# Minibinder variants against a Dyella peptidase C13

The target is peptidase C13 from Dyella, and the sequence used here may be a single domain of the protein. Its binding site combines an exposed strand edge with neighboring helices that offer both hydrophobic and charged side chains.

Target sequence: MLTSIAFALLAGSQPAAATDTFTARVQRAKMAEAGASGPAYQKQFWAKTGNPMTDALKACLASNAPADKSPFTLVADISPDGHPLNVEVRAPTPVAKCLAGQFSAWTFPVPPKLTGSVNYPVEIDVSM

Starting minibinder, 87 residues: GAPDADDLLIKLLPASADGSPKIYVYPLDEPDPEALLGRIEDDYFAVPEGEEEISEAQREKIERAREYFREFREETRRAFREYRRRR

Backbone model:
């Protein structure tokens, strides 16, 4: 029987708490940006999504007025096809949730490949 | 646009030294625009405590961030002046 707790080093098979926690996702996104291809991808990311991001934030602030302007961080995983997965925000204010919903509908530039990961993690800090 | 939307400036800055892209949202009718810009600068260039930024790659990244922020500051000051001229 495979009941050996010592082989519970398959911690990677549980919901990968380190990979699923918001803090861990932020750290992986920072590591990806620090990689050799990170700066170039960031430039492409901004070039494609800057205007949609601005429009979305204005719409979200207007539709949730009077808005809670607490800062928040958005994290997501960008698939090899440019689709955002697992979009998550903290603090999850109505504005942050509104942006996350719109972000989830966009497509992004094809991300760099990372060793050991299918998807490319991104994070964005929003200050209001 | 709605008055609130017309009174907002939203600026996107690429990752600073800490590797995080930033979005700053602020009102164009801000009573103290220079103090606001100072707070944004402090936030954008915040680095982890005691970290030595000696690596060539990090130094170049910070210099690019300074260039981006200088452009951002001038664009922002221009937007404040234009808003006040129309009001």
């Amino acid at each position: 029987m495979l009941t050996s707790i010592a082989f519970a080093l398959l911690a990677g098979s549980q919901p990968a708490a380190a990979t699923d926690t918001f803090t861990a996702r932020v750290q992986r996104a920072k590591m990806a940006e620090a990689g050799a291809s990170g700066p170039a991808y960031q430039k492409q990311f901004w070039a494609k999504t800057g205007n949609p991001m601005t429009d979305a934030l204005k719409a979200c602030l207007a539709s949730n007025a009077p808005a809670d302007k607490s800062p928040f961080t958005l994290v997501a995983d960008i698939s090899p096809d440019g689709h955002p997965l697992n979009v998550e925000v903290r603090a999850p204010t109505p504005v942050a949730k509104c942006l996350a919903g719109q972000f989830s509908a966009w497509t992004f530039p094809v991300p760099p490949k990372l060793t050991g990961s299918v998807n490319y993690p991104v994070e964005i800090d929003v200050s209001m | 646009g709605a008055p609130d939307a017309d009174d907002l400036l939203i600026k996107l800055l690429p990752a600073s030294a800490d590797g995080s892209p930033k979005i700053y949202v602020y009102p164009l009718d801000e009573p103290d625009p220079e103090a606001l810009l100072g707070r944004i600068e402090d936030d954008y260039f915040a680095v982890p405590e005691g970290e030595e930024e000696i690596s060539e790659a990090q130094r170049e990244k910070i210099e690019r961030a300074r260039e981006y922020f200088r452009e951002f500051r001038e664009e922002t000051r221009r937007a404040f002046r234009e808003y006040r001229r129309r009001r």

All structures here are computed, and every change in binding reflects how a prediction model rates the variant's interface, with nothing measured.

In the starting design, binder Pro21, Ile23 and Val25 form backbone hydrogen bonds with the target strand at Asp125 and Ser127. Binder Ile10 and Leu12 rest against the target's helical surface from Trp46 to Lys58, while a binder loop and the binder's second helix reach target Lys30 and Glu33. Each round mutates the baseline, meaning the best design so far.

## The paired strand and its neighbor

Round 1 combines S20N and I23R. Binder Ser20 hydrogen-bonds to target Lys30 and Glu123, and the Ile23 side chain sits among target Trp46, Met53, Leu57, Ile124 and Val126. Predicted binding is much weaker, and the binder can no longer be placed reliably. Putting a charge into that hydrophobic pocket is a likely cause, though the change at Ser20 may contribute.

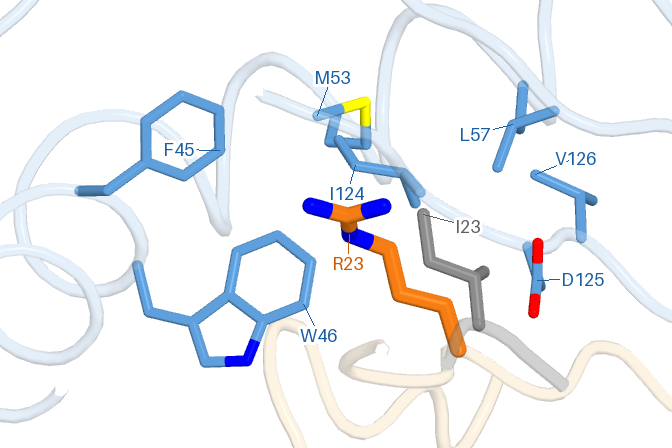
I23R overlaid on the earlier design's pose, with the old side chain in gray, the new one in orange, and target residues including Trp46, Met53 and Val126 in blue. These views use one predicted model apiece and draw its polar contacts as dashes; the text goes by what most predictions agree on, which may be fewer bonds.

Round 2 tries L12V with V25N. Binder Leu12 contacts target Trp46, Gly50 and Met53, while Val25 pairs with the backbone of target Ser127 and lies against Met128. The modelled interaction gets much weaker, leaving no dependable arrangement to inspect. Asparagine is polar and less suited to a strand than valine, so it may unsettle the pairing, but the two mutations cannot be judged separately.

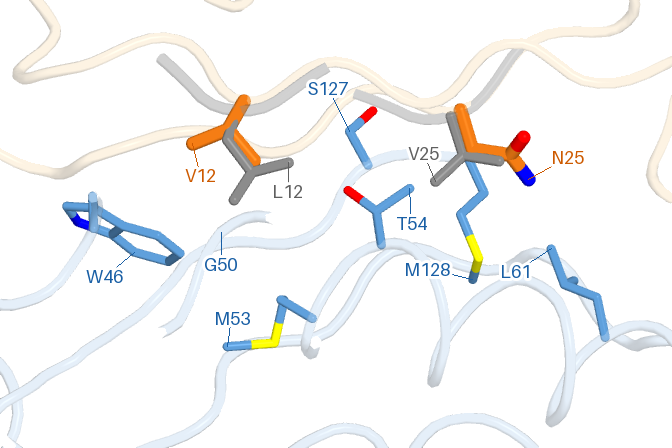
V25N and L12V, shown with target Trp46, Met53, Ser127 and Met128.

Round 3 makes P3D and L12P. Binder Pro3 has no consistent partner, and Leu12 lies against target Trp46, Gly50 and Met53. This variant is expected to be a stronger binder, and both mutations enter the baseline. Asp3 only grazes target Lys69, and Pro12 keeps just the Trp46 contact. Binder Ile23 also loses touch with target Leu57, and binder Lys61 loses its salt bridge to target Glu33. These contacts do not explain the gain.

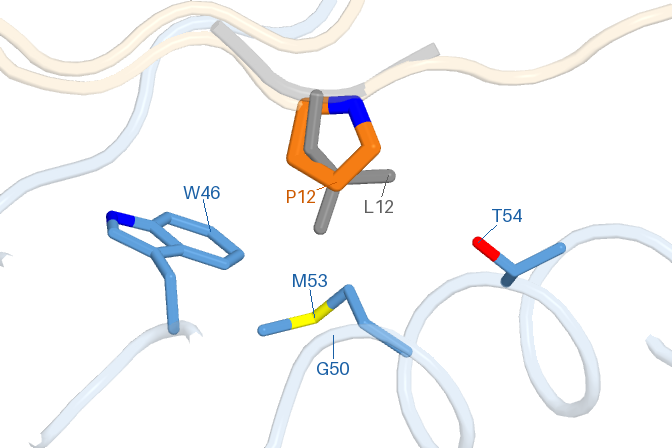
L12P beside target Trp46, Gly50, Met53 and Thr54.

Round 4 pairs L8F with Y24M. On the binder's first strand, Leu8 brushes target Lys58 and Leu61; on the second, Tyr24 rests against target Ser127. Predicted binding is far weaker, and the binder's position becomes uncertain. The phenyl ring may be too bulky for its space, or flexible methionine may support the paired strand less well than tyrosine.

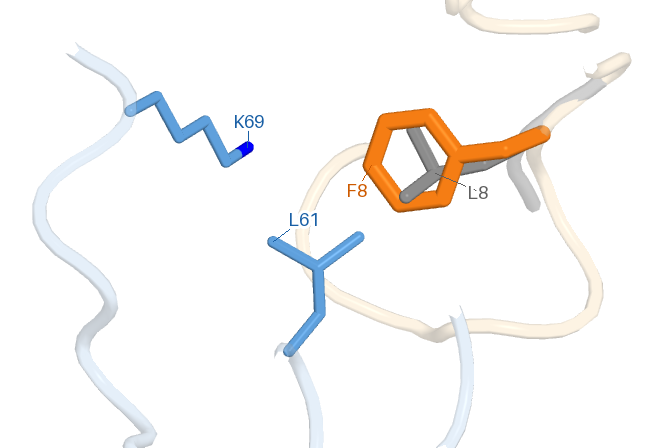
L8F near target Leu61 and Lys69.

Round 5 tests I23L alone. Binder Ile23 now contacts target Trp46, Met53, Ile124 and Val126. The modelled interaction gets weaker. Leu23 preserves the backbone hydrogen bonds, but of its former packing partners only Val126 remains, and a new backbone hydrogen bond from binder Ala5 to target Lys58 does not compensate. Because the two side chains are isomers, shape is the likely issue: isoleucine branches next to the backbone, which favors a strand and seems to fit this pocket.

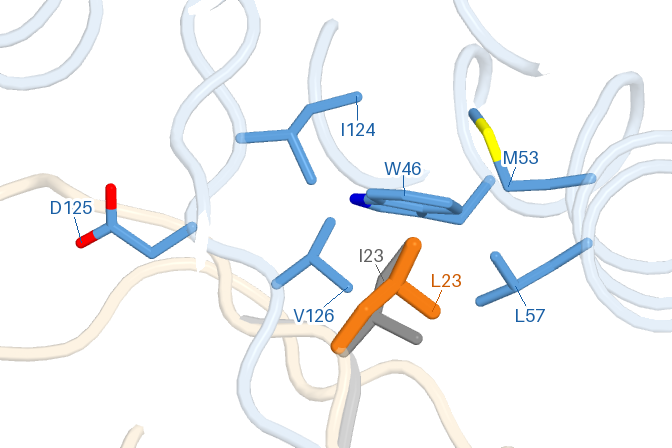
I23L among target Trp46, Met53, Leu57, Ile124 and Val126.

## The N-terminus, central loop and strand edge

Round 6 introduces A2W and G19K. Binder Ala2 makes a backbone hydrogen bond to target Lys69, and Gly19 is in faint contact with target Lys30 and Glu33. The result is expected to be a much weaker binder. Trp2 lies against target Lys69 and Met128, Lys19 stays peripheral, and binder Ile23 regains target Leu57. However, the salt bridges from binder Asp18 and Lys22 to target Lys30 and Asp125 disappear, as does the contact of binder Arg64 with target Pro39. Those losses may outweigh the added packing, and either mutation could be responsible.

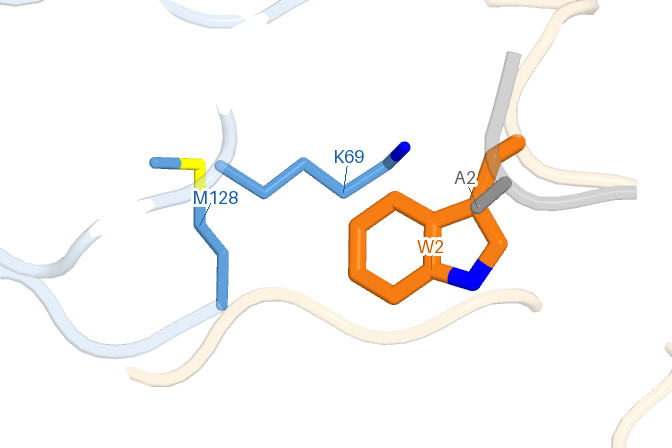
A2W next to target Lys69 and Met128.

In round 7, D3G removes a binder side chain that only skims target Lys69. Predicted binding is essentially unchanged, so the baseline keeps Asp3. Gly3 has the same marginal contact. The aspartate therefore seems to add little here, which suggests that the gain in round 3 comes from adding Pro12 or from removing Pro3.

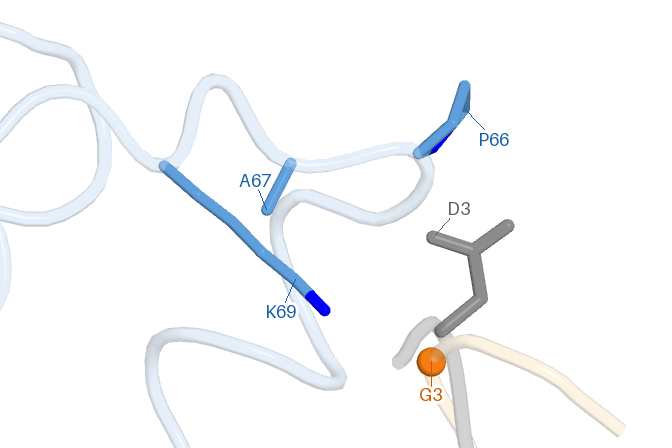
D3G by the target loop residues Pro66, Ala67 and Lys69.

Round 8 combines P21R and V25W, at opposite ends of the paired segment. Binder Pro21 touches target Trp46 and Glu123 and bonds to the Asp125 backbone, while Val25 meets target Ser127 and Met128. The modelled interaction gets far weaker, with no trustworthy picture of the complex. A charge beside Trp46 or a large indole at the other end could each disturb the strand pairing.

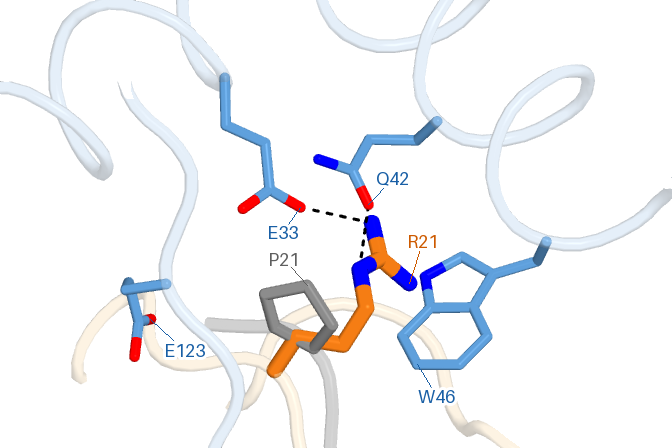
P21R with target Glu33, Gln42, Trp46 and Glu123.

Round 9 makes L8E and D18T. Binder Leu8 lightly contacts target Lys58 and Leu61, and Asp18 forms a salt bridge with target Lys30. Predicted binding is much weaker. Glu8 gains a salt bridge to target Lys69, but Thr18 has no lasting contact. The new ion pair may be a poor substitute for the old one, or position 8 may prefer an aliphatic side chain.

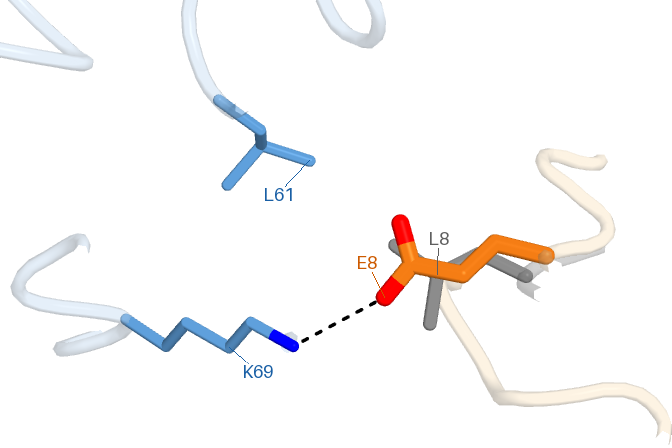
L8E alongside target Leu61 and Lys69.

Round 10 changes only binder Asp18, the partner of target Lys30, with D18W. This variant is expected to be a weaker binder. Trp18 makes only glancing contact with the lysine and cannot pair with its charge. Both replacements tried here remove the salt bridge, which supports a preference for an acidic residue at position 18.

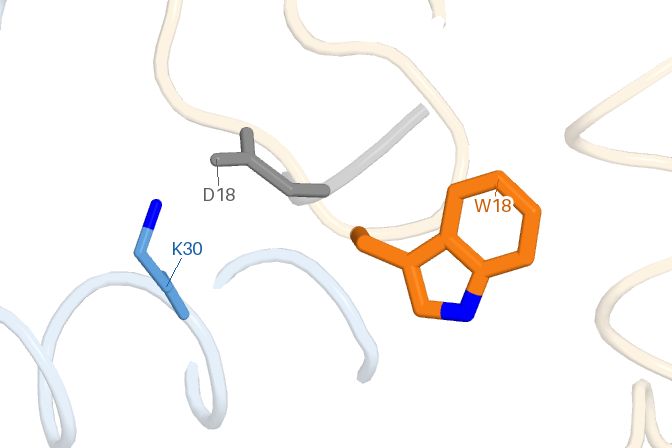
D18W and target Lys30.

## Around target Glu33 and Asp125

Round 11 introduces A15H and K22H. Binder Ala15 sits against target Glu33 and Gln42, while Lys22 lies along target Asp125 and forms a salt bridge with it. The modelled interaction gets much weaker. His15 hydrogen-bonds to Glu33 and touches target Pro39 and Gln42, whereas His22 stays against Asp125 without the salt bridge. Histidine is mostly uncharged at neutral pH, so lost charge pairing is plausibly part of the cost.

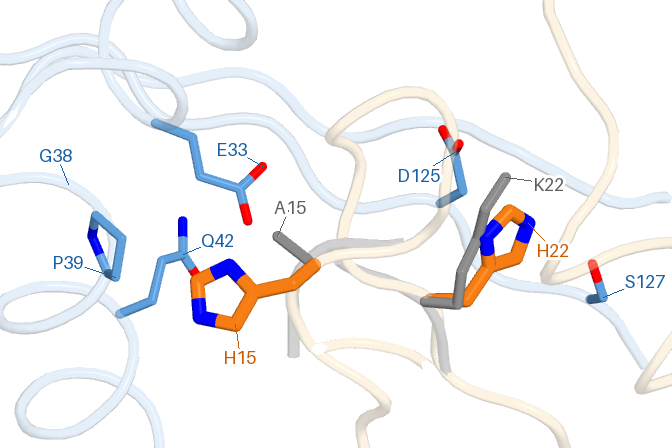
A15H and K22H with target Glu33, Pro39, Gln42 and Asp125.

Round 12 applies K22H by itself, again replacing the binder's partner for target Asp125. Predicted binding is weaker, though by less than in round 11. His22 keeps the contact but loses the salt bridge, and binder Pro21 picks up target Ile124. The positive charge appears useful, and the comparison suggests that His15 carries a further cost despite its extra contacts.

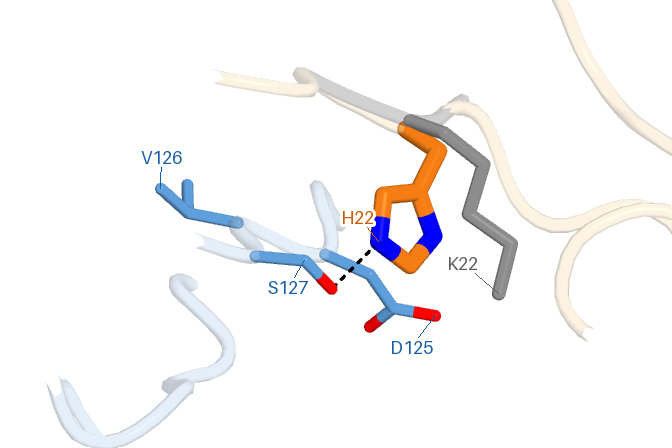
K22H opposite target Asp125, Val126 and Ser127.

Round 13 tests K61R in the binder's second helix, where Lys61 only just reaches target Glu33 and Ala34. The modelled interaction gets stronger, and Arg61 joins the baseline. It forms a salt bridge with Glu33, restoring a link lost in round 3. Arginine's longer reach and broad guanidinium group probably make the carboxylate easier to engage from this helix.

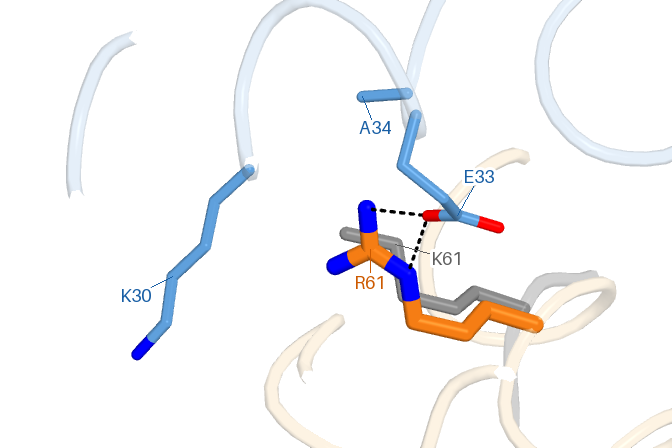
K61R facing target Lys30, Glu33 and Ala34.

## The hydrophobic pocket and flanking strands

Round 14 combines I23R with V25F. Binder Ile23 occupies the pocket of target Trp46, Met53, Ile124 and Val126, and Val25 adjoins target Ser127 and Met128. Predicted binding is far weaker, and the model cannot settle on a placement. As in round 1, a buried arginine is a likely cause, although it again comes with a second mutation that may matter.

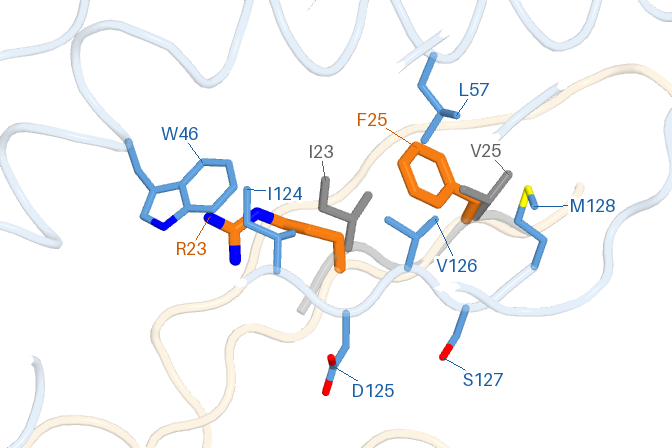
I23R and V25F superimposed on the earlier design's pose, with target Trp46, Leu57, Val126 and Met128.

Round 15 makes A15T and P21L. Binder Ala15 contacts target Glu33, and Pro21 lies against target Trp46 and Glu123. The modelled interaction stays about the same, and neither mutation is carried forward. Thr15 adds contacts with target Pro39 and Gln42. Leu21 reaches target Gln42, Phe45, Trp46 and Ile124 and extends the backbone pairing to Glu123, while binder Leu13, Pro14 and Gly19 also gain contacts. This richer interface brings no predicted advantage, for reasons the contacts leave unclear.

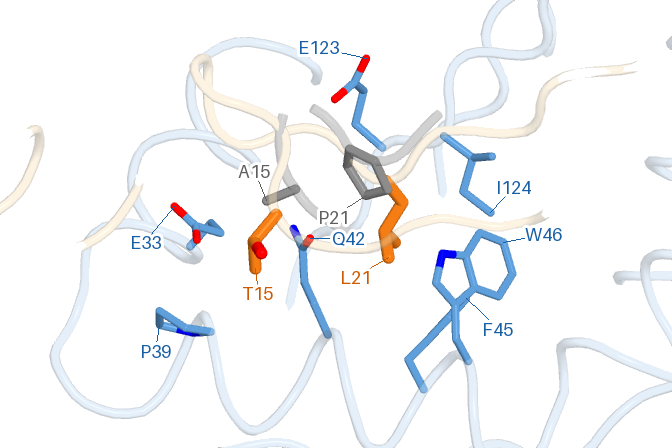
P21L and A15T amid target Glu33, Gln42, Phe45, Trp46 and Ile124.

Round 16 applies I23L to the baseline carrying Arg61, where binder Ile23 still touches target Trp46, Met53, Ile124 and Val126. Once more, the variant is expected to be a weaker binder. Leu23 keeps its backbone bonds and contacts target Leu57 and Val126, but both it and binder Pro14 lose target Trp46. The agreement with round 5 strengthens the inference that this pocket selects for shape as well as hydrophobicity.

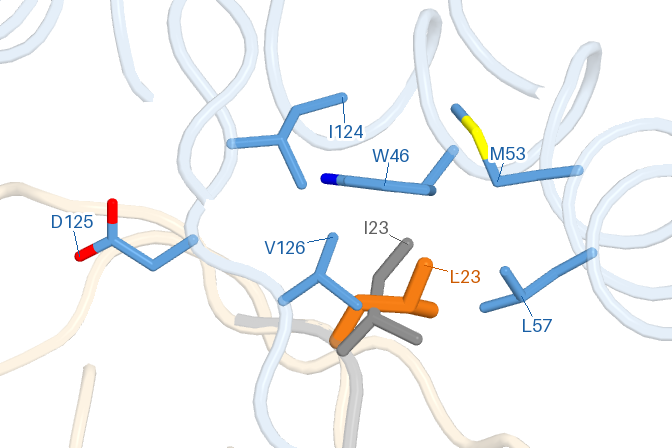
I23L shown with target Trp46, Met53, Leu57 and Val126.

Round 17 pairs K22Y with Y24T. Binder Lys22 makes the salt bridge to target Asp125, and Tyr24 lies over target Ser127. Predicted binding is much weaker, and no reliable bound structure emerges. Tyrosine cannot supply the positive charge at position 22, and threonine offers less surface at position 24, so both may loosen this face of the strand.

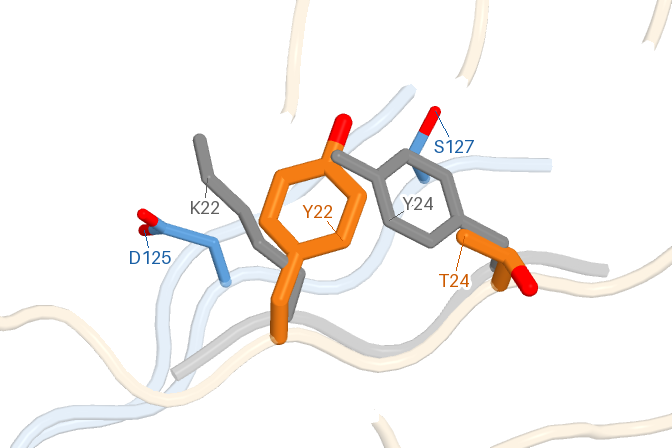
K22Y and Y24T across from target Asp125 and Ser127.

Round 18 introduces L8I and Y26L. Binder Leu8 brushes target Leu61, and Tyr26 has no persistent target contact. The modelled interaction gets stronger, and both mutations are kept. Ile8 lightly touches target Lys58 and Leu61, Leu26 still has no regular partner, and binder Ala5 loses its contact with Lys58. The contacts offer no clear explanation. Isoleucine might steady the first strand, or Leu26 might suit the binder's own fold, but neither is tested alone.

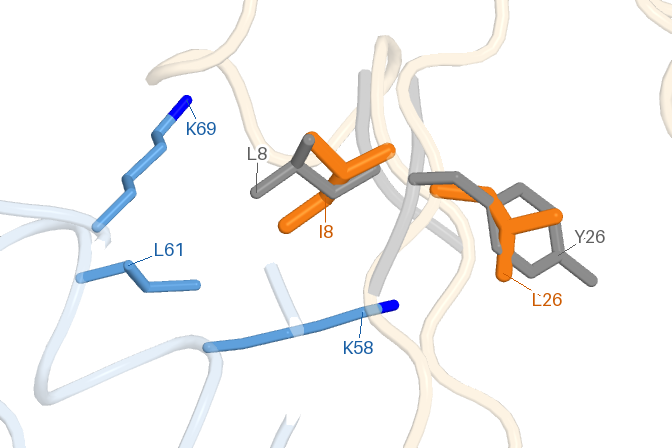
L8I and Y26L, with target Lys58, Leu61 and Lys69.

## The whole interface

The best design in the series is that of round 18, which carries P3D, L8I, L12P, Y26L and K61R. Its predicted binding is much stronger than the starting design's, and its interface is modelled with confidence.

Final sequence: GADDADDILIKPLPASADGSPKIYVLPLDEPDPEALLGRIEDDYFAVPEGEEEISEAQRERIERAREYFREFREETRRAFREYRRRR

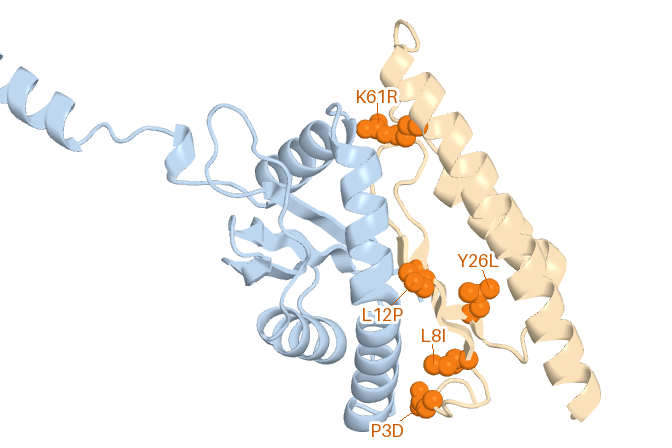
The whole final complex, with the target in pale blue, the binder in pale orange, and side chains that differ from the start as orange spheres.

The predictions favor a binder whose backbone at positions 21, 23 and 25 pairs with target Asp125 and Ser127. At its center, Ile23 fills the pocket of target Trp46, Met53, Ile124 and Val126. Compact nonpolar residues surround it: binder Pro12, Pro14 and Pro21 meet target Trp46, Val25 meets target Met128, and Ile10, which is never varied, meets target Thr54, Leu57 and Lys58. Leucine at position 21 is tolerated, at least alongside Thr15.

Around that core, the predictions favor complementary charges: an acid at binder position 18 for target Lys30, lysine at 22 for target Asp125, and arginine at 61 for target Glu33, which binder Arg64 also engages. Binder Ser20 hydrogen-bonds to target Glu123, and Tyr24 covers target Ser127. Binder Asp3 forms a salt bridge with target Lys69 in the final model, though it appears dispensable in an earlier baseline.

The clearest changes to avoid are leucine at binder position 23 and loss of the charges at 18 and 22. Evidence from paired mutations also argues, less firmly, against arginine at 21 or 23, polar or aromatic replacements for Val25, histidine at 15, phenylalanine or glutamate at 8, and replacing Tyr24. Overall, the predictions favor intact strand pairing, a well-fitted pocket and matched charges over simply touching more of the target.